Engineer: A threonine on one of the target's strands is hydrogen-bonded through both its backbone and its side chain to a nanobody's CDR3. The target is a ferrous iron transporter FeoA-like domain-containing protein from Anaerocolumna.

Target sequence: MSLALAGIGETRVIVDFTGKDEIKRHLQDMGFVKGESVKLLSENESGLILLVKGVRVAINKGLASKIMVA

Starting nanobody: QVQLQESGGGLVQAGGSLRLSCAASGRTGSLVLMGWFRQAPGKEREFVAAVIVSNGSTYYADSVKGRFTISRDNAKNTVFLQMNSLKPEDTAVYYCAGIVRYRTSGGTDLEIYWGKGTQVTVSS

Structure prediction before any mutation:
Amino acid sequence: MSLALAGIGETRVIVDFTGKDEIKRHLQDMGFVKGESVKLLSENESGLILLVKGVRVAINKGLASKIMVA
Amino acid sequence: QVQLQESGGGLVQAGGSLRLSCAASGRTGSLVLMGWFRQAPGKEREFVAAVIVSNGSTYYADSVKGRFTISRDNAKNTVFLQMNSLKPEDTAVYYCAGIVRYRTSGGTDLEIYWGKGTQVTVSS
Repeated sequence: MSLALAGIGETRVIVDFTGKDEIKRHLQDMGFVKGESVKLLSENESGLILLVKGVRVAINKGLASKIMVA
Repeated sequence: QVQLQESGGGLVQAGGSLRLSCAASGRTGSLVLMGWFRQAPGKEREFVAAVIVSNGSTYYADSVKGRFTISRDNAKNTVFLQMNSLKPEDTAVYYCAGIVRYRTSGGTDLEIYWGKGTQVTVSS
């Protein structure tokens, strides 16, 4: 499923990415890699706050929709 | 509470094939994902392939797409990794992984169970 559809407090694992190769590379540079855990900490109109590798990361919902989780 | 047993590693020449197996036992009914990770000397453990238990969907690292195939025998909670067209850069210890998601008071969390690993060495 898309990470943008995850509920607050859910912990999921990244399994794939969608979109152009440059967007995939950007997400990977931010720490979003396949097999990594991601937890949704909070959500507002401008985006999501996530926990990835112990670090809080903010992304907009458009970018979150490119991250496929299970 | 989940035990993973791997087999099938070894030494093979570039262009060759290997098939890895991983059997899960214990409290396997809560598994949401089974898969393979690998770790080459001096590198971090990286994702290779996964299958989603509920629907059989498969996912791969870009570096192995088209060459590796993950499959699952639902009746025995066993996953396989068919590795074709092997390259020296595929040399690594390959780990089977099983992932359980459990409920907490504020959401969900994950528990990852690892096998002991099996060495795959691809010579040029």

Analyst: That threonine is target T11, with numbering sequential along each chain rather than by an antibody scheme. The binder's CDR2 meets target V15, D16 and A70, and its framework meets K34 and G35. Every structure and outcome here is computed, not measured. Each candidate is built on the template, the best design so far, and compared with it.

Engineer: In CDR3, T108 hydrogen-bonds to target G9 and T11, and L110 rests against target T11 and R12. Verdict on T108V/L110V?

Analyst: Predicted to be detrimental. V108 keeps the backbone bonds and meets target E10, but has no hydroxyl to bond to T11's backbone. V110 loses R12. The missing hydroxyl may matter, though either replacement could contribute.

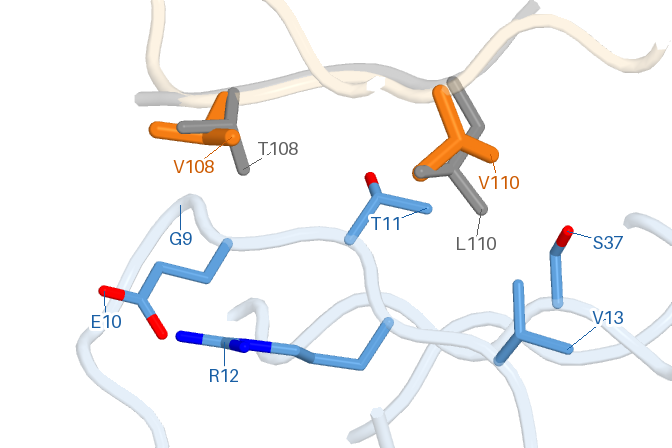
T108V/L110V near target G9 through V13, with old side chains gray, new ones orange and target residues blue. Each close-up shows one of several predicted models, with close polar atoms joined by dashes; the discussion ignores those that don't recur across predictions.

Engineer: Next to T108 and its strand bonds, D109 grazes target T11. Is T108P/D109Y better, worse or the same?

Analyst: Far worse, by prediction, with no reliable pose. Proline lacks a backbone NH, which could disrupt pairing with the strand, but the tyrosine may share the blame.

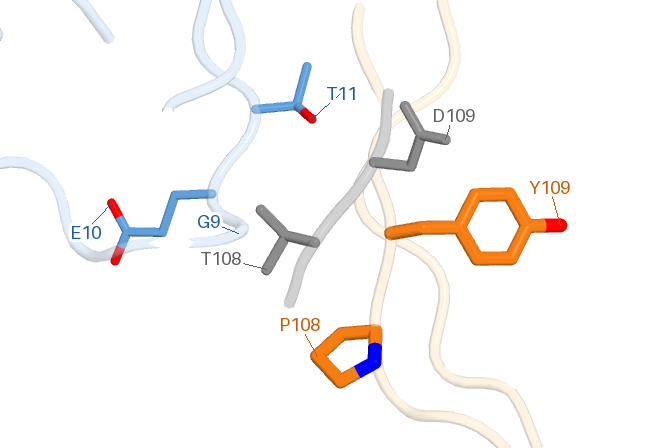
T108P/D109Y laid onto the earlier pose, beside target G9, E10 and T11.

Engineer: L33 in CDR1 brushes target V13, V15 and A70, while T108 bonds to the strand. How would you classify L33W/T108N?

Analyst: Strongly affinity-reducing in the model, which finds no convincing placement. Tryptophan may be too bulky there, or asparagine a poor substitute for threonine's hydroxyl.

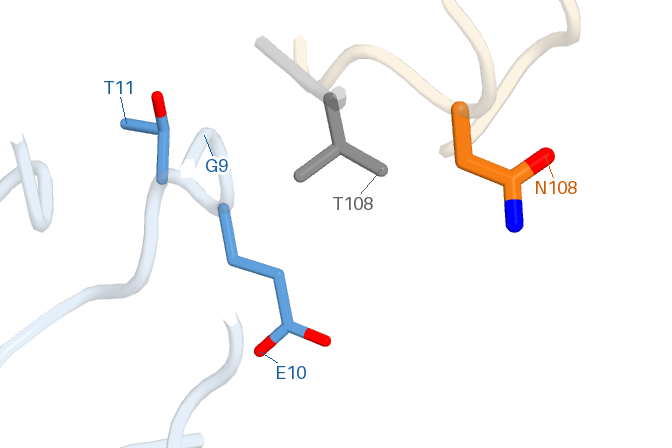
T108N laid onto the earlier pose, near target G9, E10 and T11.

Engineer: L33T/Y59S pairs that lightly touching leucine with a CDR2 tyrosine lying against target V15 and D16. How does it compare?

Analyst: It is expected to bind far worse, and its pose is uncertain. Both side chains shrink, plausibly removing cover from the target's valines.

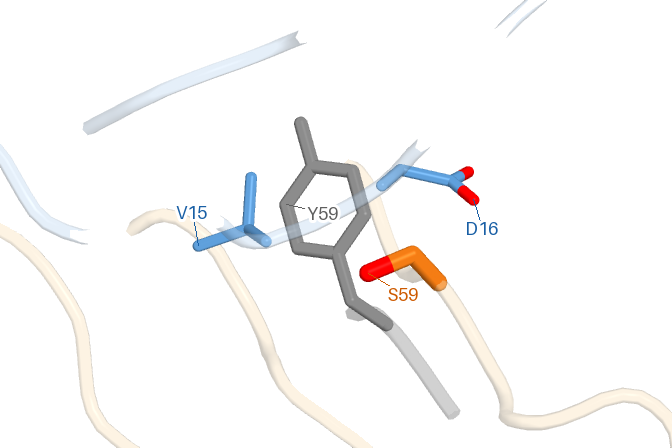
Y59S beside target V15 and D16.

Engineer: In CDR3, R101 bonds to target A70's backbone and leans on the like-charged R12, while G106 skims target I8 and G9. Does R101Q/G106M hurt?

Analyst: Yes, predicted binding falls sharply, with no dependable pose. Glutamine removes the like charge but may lack arginine's reach, and replacing glycine may restrict the loop.

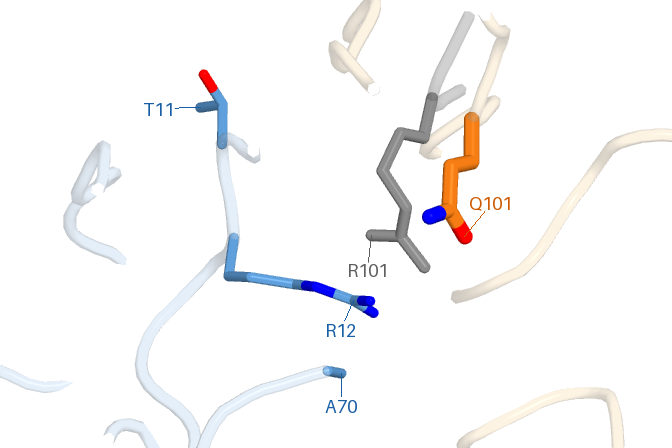
R101Q with target T11, R12 and A70.

Engineer: G106 and D109 make only glancing contact with the target. What happens with G106N/D109S?

Analyst: Predicted binding deteriorates greatly, and no pose is trustworthy. Such faint contacts don't explain it, though the loop's shape might depend on these residues.

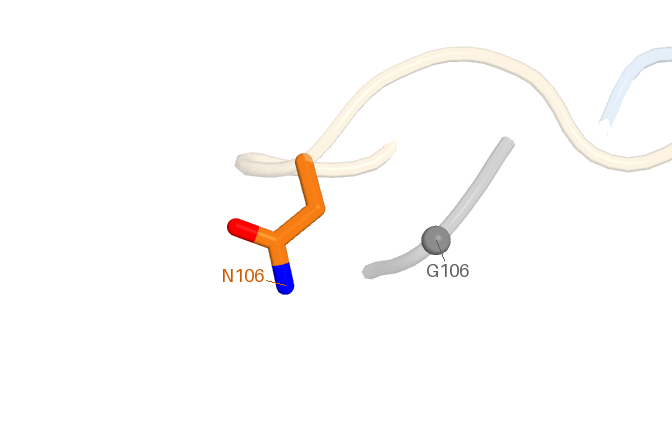
G106N laid onto the earlier pose, with no target residue close enough to draw.

Engineer: R101W/D109N replaces the arginine that reaches target A70 and the aspartate beside target T11. Your verdict?

Analyst: Severely detrimental in the prediction, without a credible pose. A rigid indole probably cannot copy arginine's bonding, and CDR3 also loses a negative charge. The effects can't be separated.

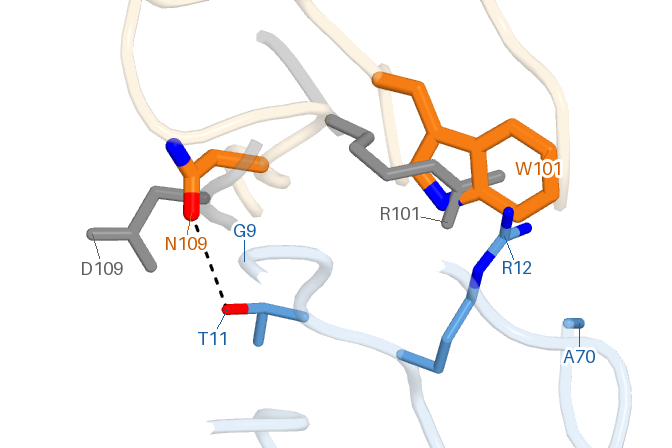
R101W/D109N near target G9, T11, R12 and A70.

Engineer: T104 in CDR3 has no lasting target contact, while T108 bonds to target G9 and T11. Is T104Y/T108S better, worse or the same?

Analyst: Better, as computed, so it becomes the template. Y104 hydrogen-bonds to target K39, and S108 preserves threonine's bonds. Binder L110 gains target V13, though binder R103 now sits near the like-charged R12. Tyrosine's reach and serine's compact hydroxyl could both help.

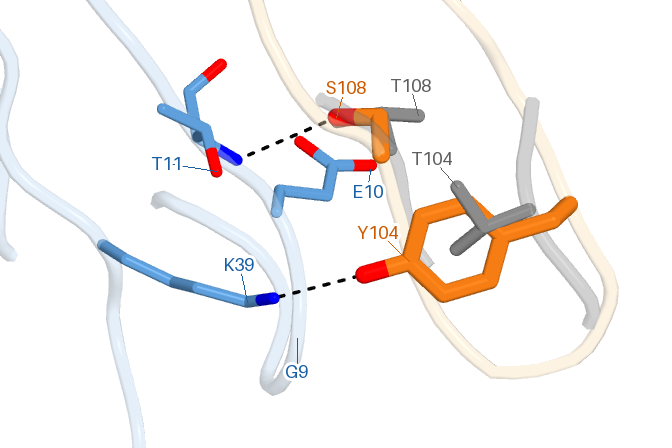
T104Y/T108S with target G9, E10, T11 and K39.

Engineer: At the ends of CDR3, I99 rests on target V13, and I112 has no persistent contact. How do you classify I99Y/I112K?

Analyst: Affinity-enhancing by prediction, and both replacements join the template. Y99 keeps V13 and adds a hydrogen bond to target G35's backbone, which K112 just brushes. Binder F47 loses G35, but R103 gains a salt bridge and S108 a hydrogen bond, both with target E10. Tyrosine plausibly supplies packing and a polar anchor together, though its share isn't isolated.

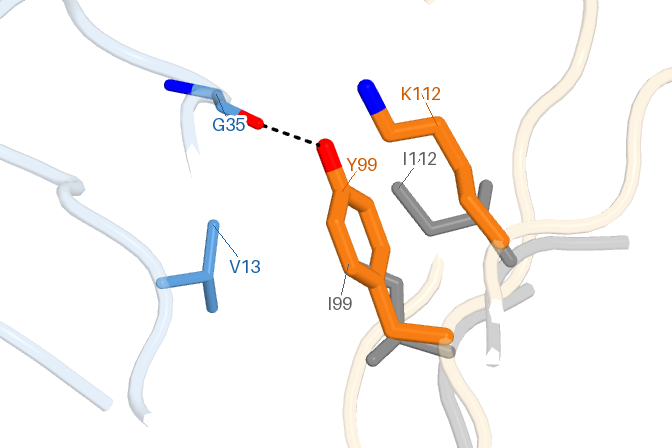
I99Y/I112K beside target V13 and G35.

Engineer: S108 now bonds to target G9, E10 and T11, and L110 covers target T11, R12 and V13. How does S108R/L110Y compare?

Analyst: It is modelled to bind far worse. R108 forms a salt bridge with E10, but gives up the strand bonds and approaches the positive R12. Y110 loses V13, binder R101 loses its bonds to the target backbone, and R103 loses E10. The new charge pair apparently cannot replace that network.

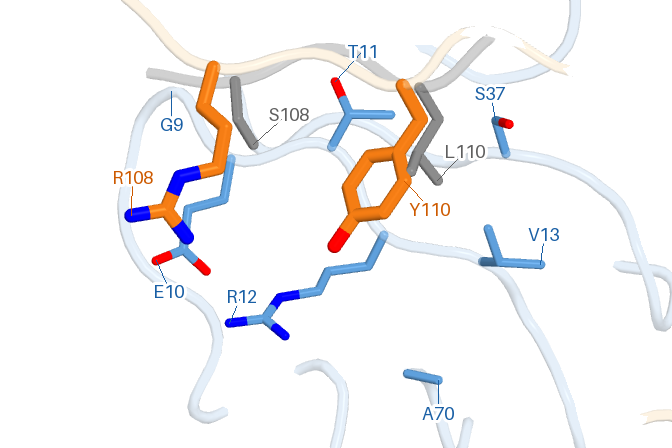
S108R/L110Y with target G9 through V13, S37 and A70.

Engineer: In this template, R101 bonds to the backbones of target T11 and A70, while D109 bonds to T11 and forms a salt bridge with target K39. Does R101H/D109E hurt?

Analyst: Yes, heavily, in the prediction. H101 keeps only T11, and E109 keeps only K39. Binder R103 and S108 release target E10, and S108's backbone pairing with T11 goes. Side-chain length seems to matter, even where charge is preserved.

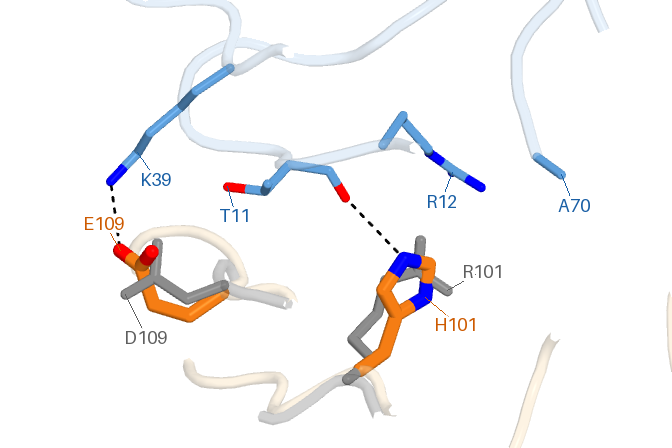
R101H/D109E near target T11, R12, K39 and A70.

Engineer: S108H/L110Y puts rings in place of the strand-bonding serine and the leucine over target T11 to V13. What happens?

Analyst: Binding probably deteriorates a great deal. H108 retains the backbone bonds but loses serine's side-chain bonds. Y110 keeps its packing and bonds to target A70's backbone, while binder R101 loses A70 and T11, and R103 loses E10. The tyrosine may displace R101 rather than add to it.

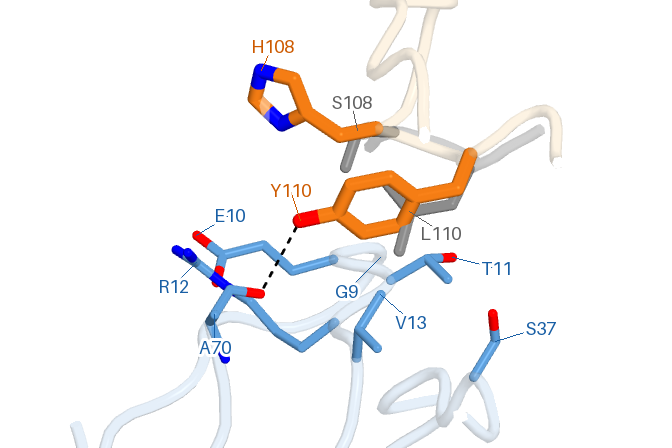
S108H/L110Y with target G9 through V13, S37 and A70.

Engineer: S105 in CDR3 makes no regular target contact, and K112 grazes target G35. Verdict on S105R/K112Y?

Analyst: Predicted to be highly detrimental. The pose shifts, with Y112 against target M68 and R105 still finding no partner. Binder R103 and S108 lose target E10. The new contact may favor a poorer orientation.

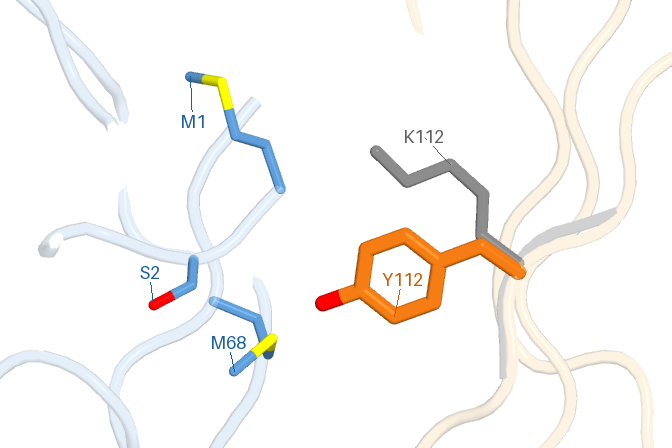
K112Y near target M1, S2 and M68, with the old binder laid onto the new pose.

Engineer: D109 holds target T11 and K39, and L110 spans target T11 to V13. Is D109S/L110F better, worse or the same?

Analyst: Far worse, according to the model. F110 keeps leucine's contacts, but S109 loses K39 and hardly reaches T11. Binder R103 and S108 lose E10, and S108's backbone pairing with T11 breaks. Losing the carboxylate is a plausible cause, although the ring may also disturb the loop.

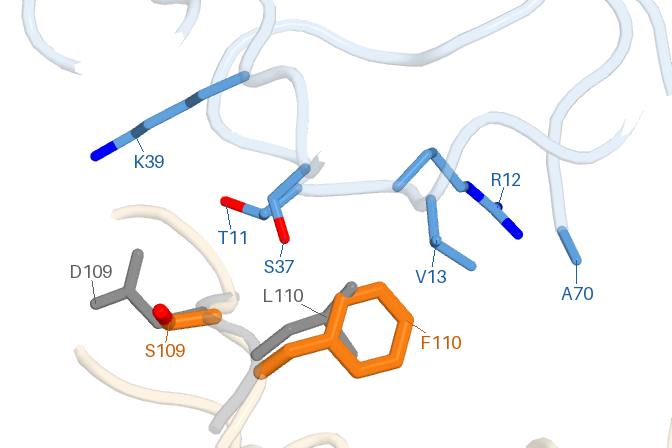
D109S/L110F with target T11, R12, V13, S37, K39 and A70.

Engineer: Y59 lies on target V15 and D16, and L110 on target T11 to V13. How would you classify Y59F/L110I?

Analyst: Neutral for predicted affinity, so the template stays. F59 keeps the same contacts, suggesting the hydroxyl is dispensable. I110 loses R12, binder L33 settles against target V13 and V15, and binder D62 loses its salt bridge with target K34. These changes may roughly balance.

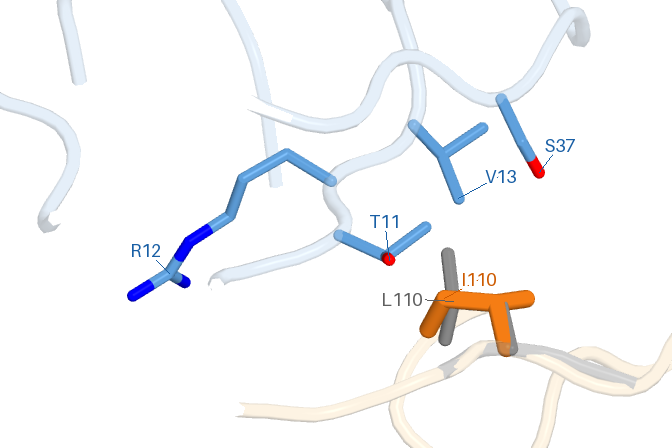
L110I beside target T11, R12, V13 and S37.

Engineer: Y99 engages target V13 and G35, and S108 engages target G9 to T11. Y99I/S108T restores the starting residues there. How does it compare?

Analyst: It is predicted to bind worse. I99 loses the G35 bond, and T108 loses E10 and backbone pairing with T11. Binder F47 regains G35, but R103 loses E10, and D109 loses T11 and K39. This supports keeping tyrosine and serine together, without showing which matters more.

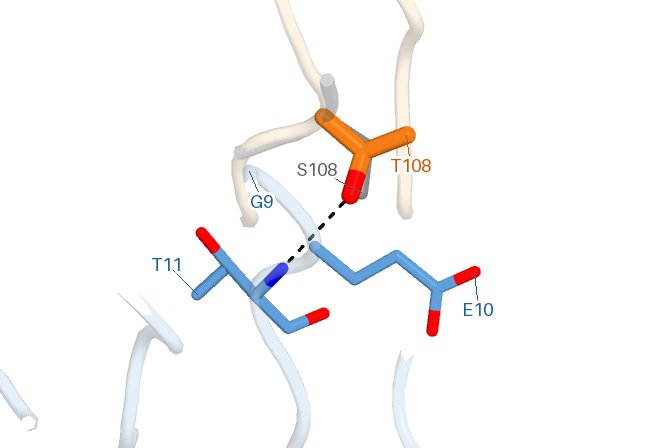
S108T with target G9, E10 and T11.

Engineer: G107 skims target G9 and E10, just before the strand-bonding S108. Does G107A/S108N hurt?

Analyst: Yes, it lowers predicted binding. A107 loses contact, and N108 merely rests on E10, without the strand bonds. Binder D62, R103 and Y104 lose target K34, E10 and K39, respectively. Either the added methyl or the larger amide may unseat the loop.

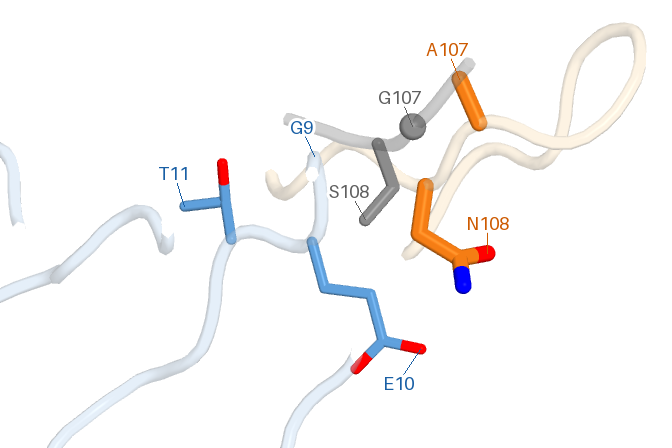
G107A/S108N near target G9, E10 and T11.

Engineer: R101 bonds to the backbones of target T11 and A70, and L110 covers T11 to V13. What happens with R101T/L110Y?

Analyst: Binding probably drops steeply. T101 makes no lasting contact, and Y110 keeps only T11. Binder L33 gains V13, but R103 and S108 lose E10, and D109 loses K39. Threonine looks too short, though every candidate carrying Y110 also fares badly.

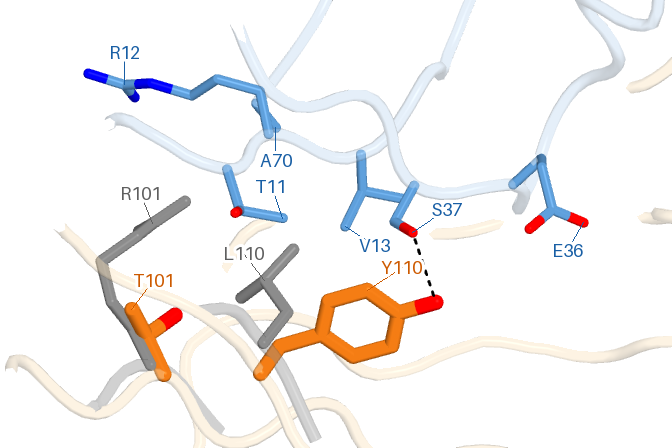
R101T/L110Y with target T11, R12, V13, E36, S37 and A70.

Engineer: Y59 covers target V15 and D16, and K112 lightly touches target G35. Verdict on Y59Q/K112D?

Analyst: Very detrimental by prediction, with no reliable pose. Glutamine removes the ring that phenylalanine preserves, which may cost packing, but the charge reversal at 112 could also be responsible.

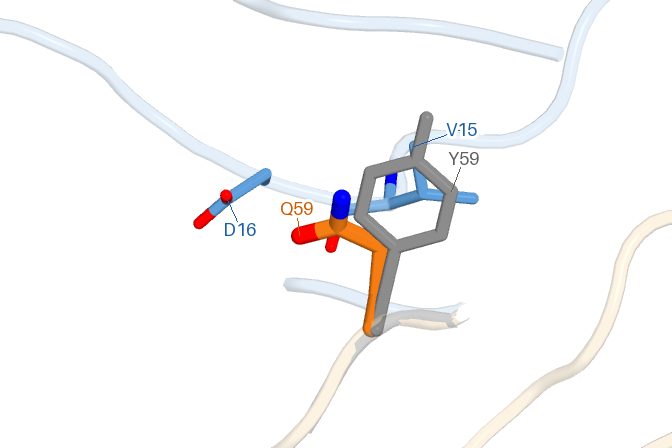
Y59Q laid onto the earlier pose, beside target V15 and D16.

Engineer: Which design comes out best overall?

Analyst: The one carrying I99Y/T104Y/T108S/I112K. It is predicted to bind far better than the start, with a confidently modelled interface.

Final sequence: QVQLQESGGGLVQAGGSLRLSCAASGRTGSLVLMGWFRQAPGKEREFVAAVIVSNGSTYYADSVKGRFTISRDNAKNTVFLQMNSLKPEDTAVYYCAGYVRYRYSGGSDLEKYWGKGTQVTVSS

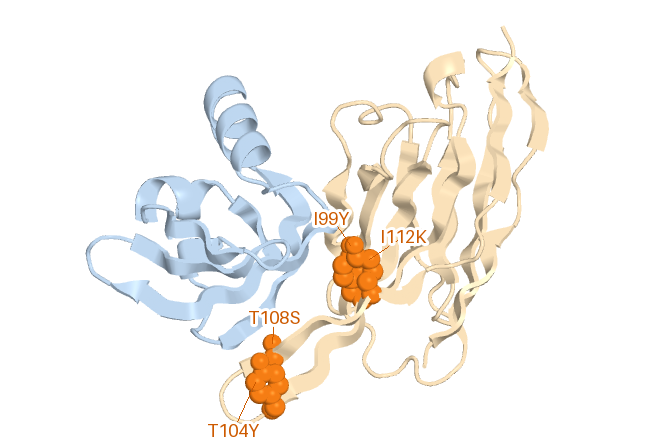
The final complex, with the target pale blue, the binder pale orange and side chains that differ from the start as orange spheres.

Engineer: So what does this target want from a binder?

Analyst: The predictions favor a CDR3 paired with the target strand from G9 to T11. At binder position 108, that means a small hydroxyl side chain, with serine reaching both E10 and T11. They favor a long arginine at 101 for the backbones of target T11 and A70, despite nearby R12, and R103 opposite target E10. Target K39 takes a tyrosine at 104 and an aspartate at 109.

Around that network, they favor tyrosine at 99 for target V13 and G35, leucine or isoleucine at 110, and an aromatic ring at 59 over target V15 and D16. Binder I52 covers target A70, the framework meets K34 and G35, and lysine stays at 112.

They disfavor proline, valine or larger side chains at 108, rings at 110, small or nonaromatic polar residues at 59, and replacing R101, D109 or the glycines at 106 and 107. All these replacements come in pairs, so each single-position preference is an inference. The recurring warning is against gaining one contact at the expense of the bonds around target E10 and T11.